The target is a bacterial acyl carrier protein.

Target sequence: MQEKLLDIINSIKRNKFEDQFLELKPEQQLREDLNFDSFDLAELTVKIEEEFGVDIFEDGLVNSVHEIYAKL

Starting antibody Fv, numbered sequentially along each chain: VH: EVQLVQSGAEVKKPGESLKISCKGSGYDFARGTIGWVRQMPGKGLEWMGIIFIRLSSTRYSPSFQGQVTISADKSISTAYLQWSSLKASDTAMYYCARFVSKDDVFTLDIWGQGTMVTVSS VL: DIQMTQSPSTLSASVGDRVTITCRASQSIGNYLAWYQQRPGKAPKLLIYKASSLESGVPSRFSGSGSGTEFTLTISSLQPDDFATYYCQHFLLSKLAITFGQGTKVEIK

All structures and outcomes here are model predictions, and experiments might show different effects on binding.

The first variant, VH F106Y in CDR-H3, comes out behind the starting design in the prediction. VH Phe106 packs against the target's helical Ser38 and Phe39, whereas tyrosine yields no reliable binding pose. The added hydroxyl may be hard to accommodate there.

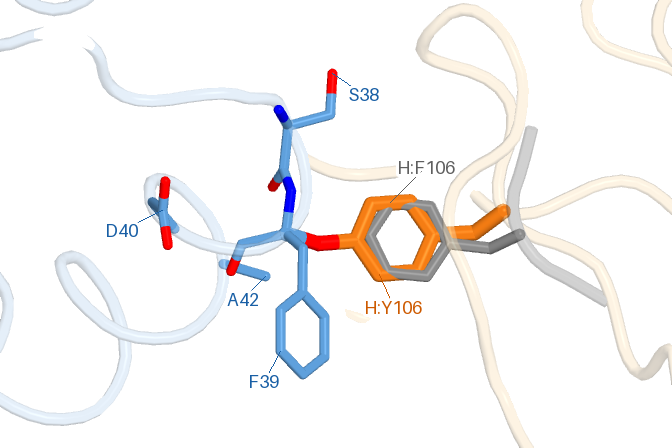
VH F106Y near target Ser38, Phe39, Asp40 and Ala42, with the old side chain gray, the new one orange and target residues blue. In every panel, a dashed line is a polar contact in that particular model; the description keeps to bonds found in a majority of the models.

For VH G32Y in CDR-H1, the predicted effect is positive, and this variant becomes the working design. Neither residue touches the target consistently. Elsewhere, VH Arg31 loses its packing on target Phe17, VH Phe52 leaves target Phe39, and VH Arg54 approaches the like-charged target Lys47. These shifts do not explain the gain.

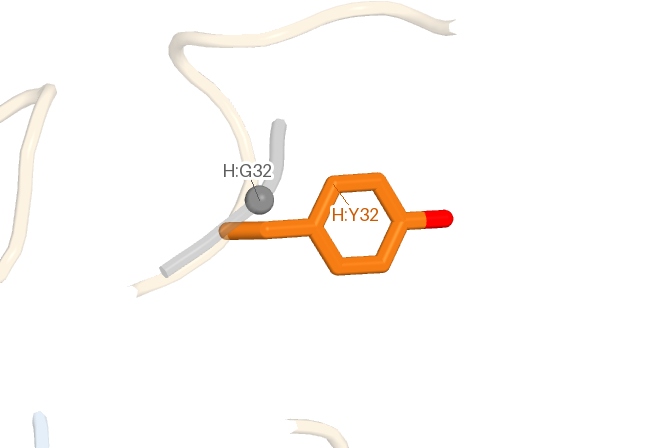
VH G32Y, with no target residue close enough to be drawn.

VH S57D in CDR-H2 is predicted to be severely damaging. The serine hydrogen-bonds to target Glu50, and with aspartate the complex cannot be modelled confidently. Replacing a hydroxyl donor with a carboxylate probably turns that bond into a repulsion.

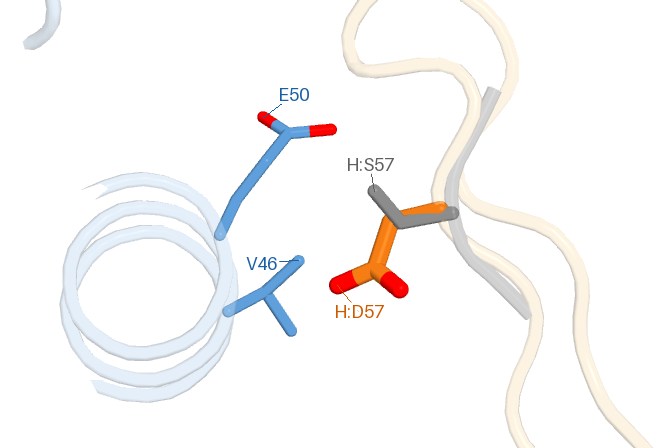
VH S57D laid onto the earlier design's pose, beside target Val46 and Glu50.

The double mutation VH R31V/R59Y falls far behind the working design in the prediction. VH Arg31 in CDR-H1 hydrogen-bonds to the backbone of target Asn15, and VH Arg59 in CDR-H2 forms a salt bridge with target Glu49. Without these arginines, no dependable pose emerges, though the loss cannot be assigned to either mutation alone.

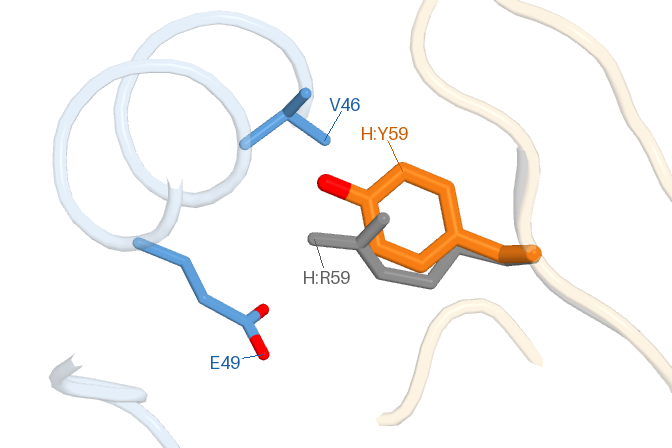
VH R59Y laid onto the earlier design's pose, near target Val46 and Glu49.

VH D104S in CDR-H3 has a strongly negative predicted effect. The aspartate forms a salt bridge with target Arg31 and hydrogen-bonds to both the backbone and side chain of target Ser38. Serine leaves the binding pose uncertain. Being shorter and neutral, it presumably cannot sustain this network, which seems to outweigh the aspartate's proximity to the like-charged target Asp37.

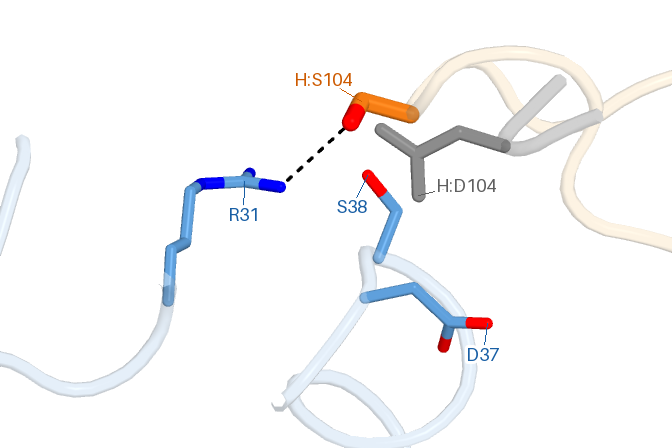
VH D104S with target Arg31, Asp37 and Ser38.

With VH S57N, the prediction puts the variant behind. Asparagine packs on target Val46 but lacks serine's hydrogen bond to target Glu50, and VH Thr33 loses contact with target Phe39. Its neutral amide does less harm than aspartate, yet both results suggest that a small hydroxyl fits best.

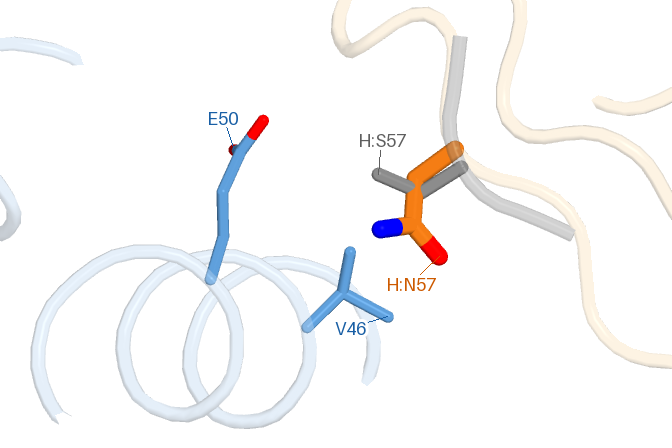
VH S57N beside target Val46 and Glu50.

VH R59E is predicted to be highly damaging. It reverses the charge facing target Glu49, and no credible pose remains. A salt bridge probably gives way to repulsion, consistent with the earlier double mutation that also removed this arginine.

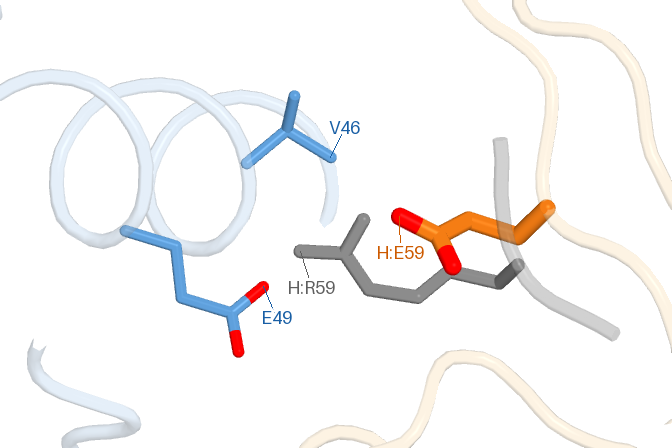
VH R59E near target Val46 and Glu49.

VH F106Y, now alongside VH Tyr32, comes out far behind in the prediction. Phenylalanine here rests against target Ser38, Phe39 and Ala42, while tyrosine again prevents a confident placement. The site appears to disfavor a longer side chain with a polar tip.

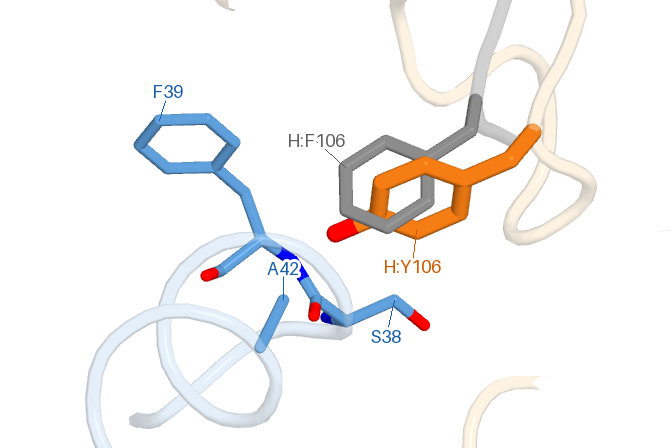
VH F106Y with target Ser38, Phe39 and Ala42.

VH F106I is predicted to be strongly advantageous and joins VH G32Y in the working design. Isoleucine keeps the packing on target Ser38 and Phe39 but no longer reaches Ala42. VH Ser101 gains a hydrogen bond to target Asp37, VL Leu93 trades target Ser38 for Phe57, and VH Arg54 moves away from target Lys47. Together with the tyrosine results, this suggests that a compact nonpolar residue lets the neighboring loops settle more favorably.

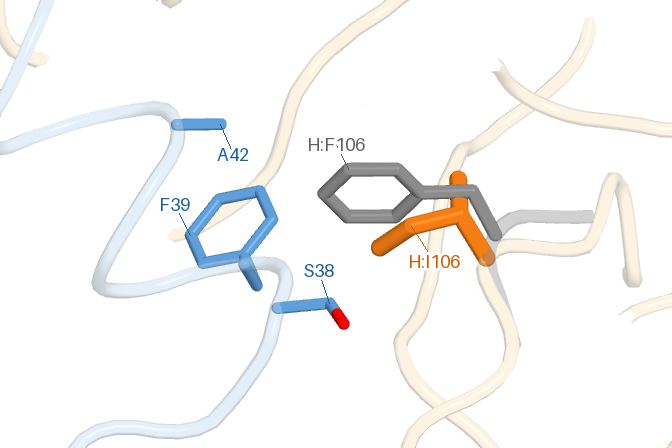
VH F106I against target Ser38, Phe39 and Ala42.

VH Y32W is predicted to be tolerated, with no clear gain, so tyrosine stays. Tryptophan packs on target Phe39, which tyrosine only grazes, but VH Leu55 loses its packing on target Glu43. The two changes may offset each other.

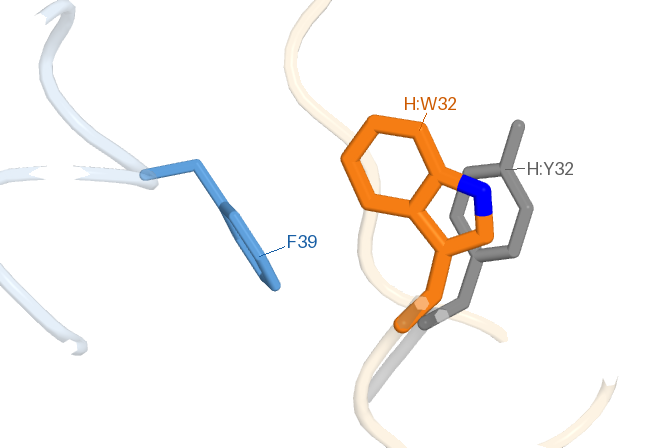
VH Y32W beside target Phe39.

For VH R54H in CDR-H2, the predicted effect is about neutral, and the working design is unchanged. Arginine packs on target Asn15 and forms a salt bridge with Glu43, whereas histidine packs against and hydrogen-bonds to both. VH Arg31 also gains a backbone hydrogen bond with target Asn15 and packing on Phe17. The salt bridge thus appears replaceable.

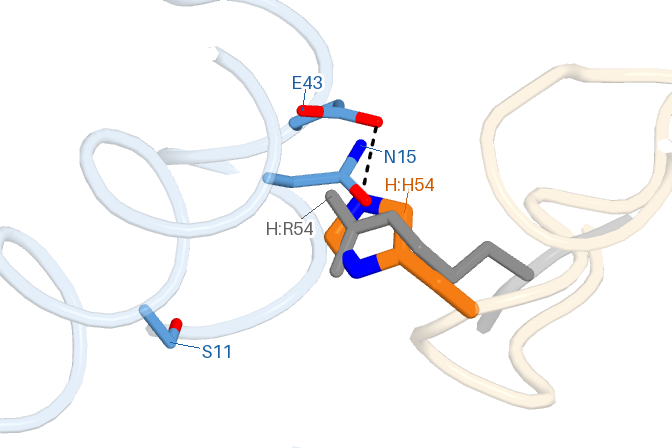
VH R54H with target Ser11, Asn15 and Glu43.

Combining VH F52Y in CDR-H2 with VL S94G in CDR-L3 has a large negative predicted effect. VH Tyr52 retains phenylalanine's packing on target Ala42 and Val46 but loses Glu43. VL Ser94 lightly touches target Phe57 and Leu61, whereas glycine brushes Asp55, Phe57 and Glu58. VL Leu93 loses target Leu61, and VH Arg54 again nears target Lys47. New contacts from VL Phe91 to target Ala42 and from the VL Lys95 backbone to target Asp55 apparently do not compensate. Either mutation could be responsible.

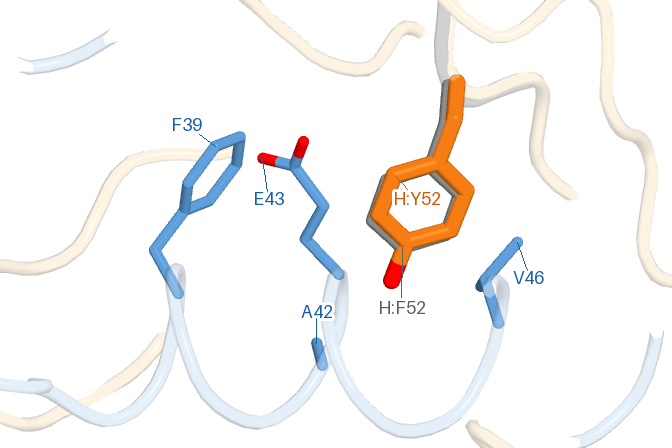
VH F52Y near target Phe39, Ala42, Glu43 and Val46.

VH T33A/R54S comes out ahead in the prediction, and both mutations enter the working design. Alanine in CDR-H1 preserves threonine's packing on target Phe39, while serine gives up the salt bridge to target Glu43 and only skims that residue and Asn15. VH Phe52 and Phe99 now pack on target Phe39, and VH Arg31 on target Phe17, although VH Leu55 loses target Val46. Smaller side chains may let the aromatic rings close around target Phe39, but neither mutation is tested alone.

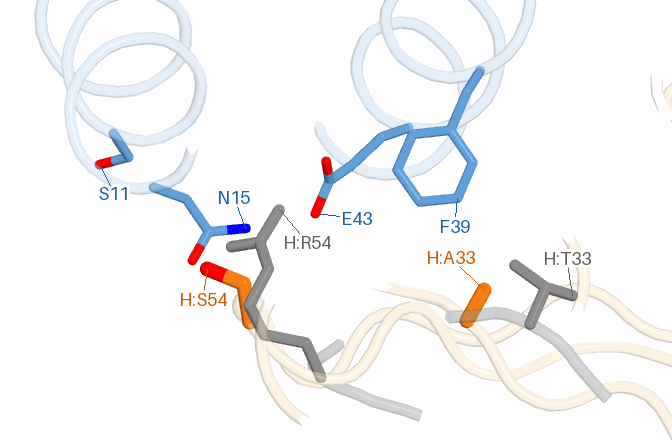
VH T33A/R54S with target Ser11, Asn15, Phe39 and Glu43.

The reversion VH Y32G leaves the prediction essentially level, and tyrosine is retained. Both residues make only marginal contact with target Phe39, and VH Ser54 gains a hydrogen bond to target Glu43. Tyrosine's earlier advantage therefore seems to depend on the surrounding sequence.

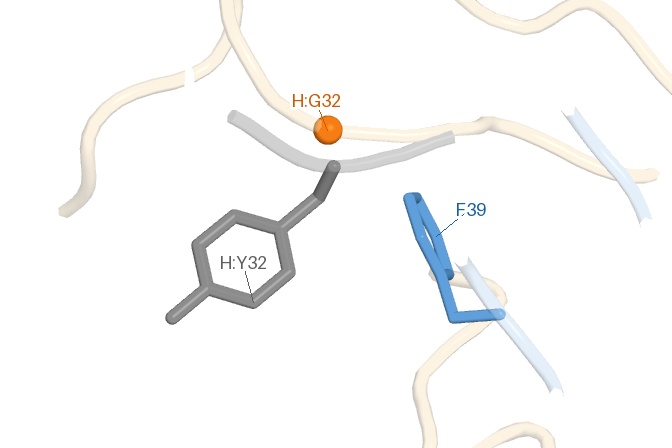
VH Y32G beside target Phe39.

VL L93F/S94N in CDR-L3 is predicted to be very damaging. Phenylalanine keeps leucine's contacts with target Leu41, Ala42, Phe57 and Leu61 and adds Ser38, while asparagine packs on target Glu58 in place of serine's contact with Leu61. VH Ser101 gains packing on target Phe39, and VH Asp104 moves away from target Asp37. These contacts do not readily explain the loss, and the two mutations' effects cannot be separated.

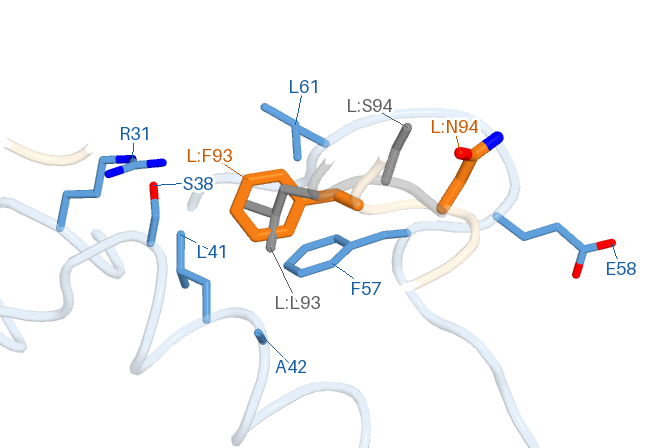
VL L93F/S94N with target Arg31, Ser38, Leu41, Ala42, Phe57, Glu58 and Leu61.

The best design overall carries VH G32Y/T33A/R54S/F106I with VL unchanged. It comes out far ahead of the starting design in the prediction, and its interface is modelled with confidence.

Final sequence: VH: EVQLVQSGAEVKKPGESLKISCKGSGYDFARYAIGWVRQMPGKGLEWMGIIFISLSSTRYSPSFQGQVTISADKSISTAYLQWSSLKASDTAMYYCARFVSKDDVITLDIWGQGTMVTVSS VL: DIQMTQSPSTLSASVGDRVTITCRASQSIGNYLAWYQQRPGKAPKLLIYKASSLESGVPSRFSGSGSGTEFTLTISSLQPDDFATYYCQHFLLSKLAITFGQGTKVEIK

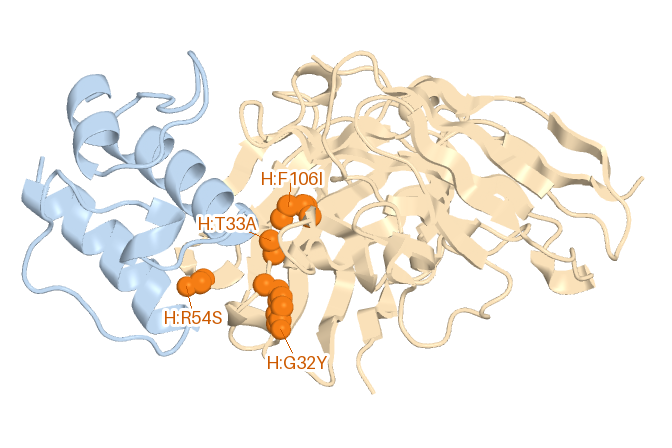
The final complex, with the target pale blue, the binder pale orange and side chains that differ from the start as orange spheres.

The predictions favor nonpolar packing on this target's helical surface, bordered by matched polar partners. Target Phe39 is surrounded by VH Ala33, Phe52, Phe99 and Ile106, with the compact isoleucine clearly preferred over phenylalanine or tyrosine. VL Leu93 and Leu96 together cover target Leu41, Ala42, Thr45, Val46, Phe57 and Leu61. The polar positions call for an acid at VH 104 facing target Arg31 and Ser38, an arginine at VH 59 facing Glu49, and a small hydroxyl at VH 57 facing Glu50. VH 32 and 54 are more permissive.

The predictions argue against acids opposite target Glu49 or Glu50, the loss of VH Asp104, and tyrosine at VH 106. They also disfavor both paired changes involving VL Ser94, even though each creates new contacts.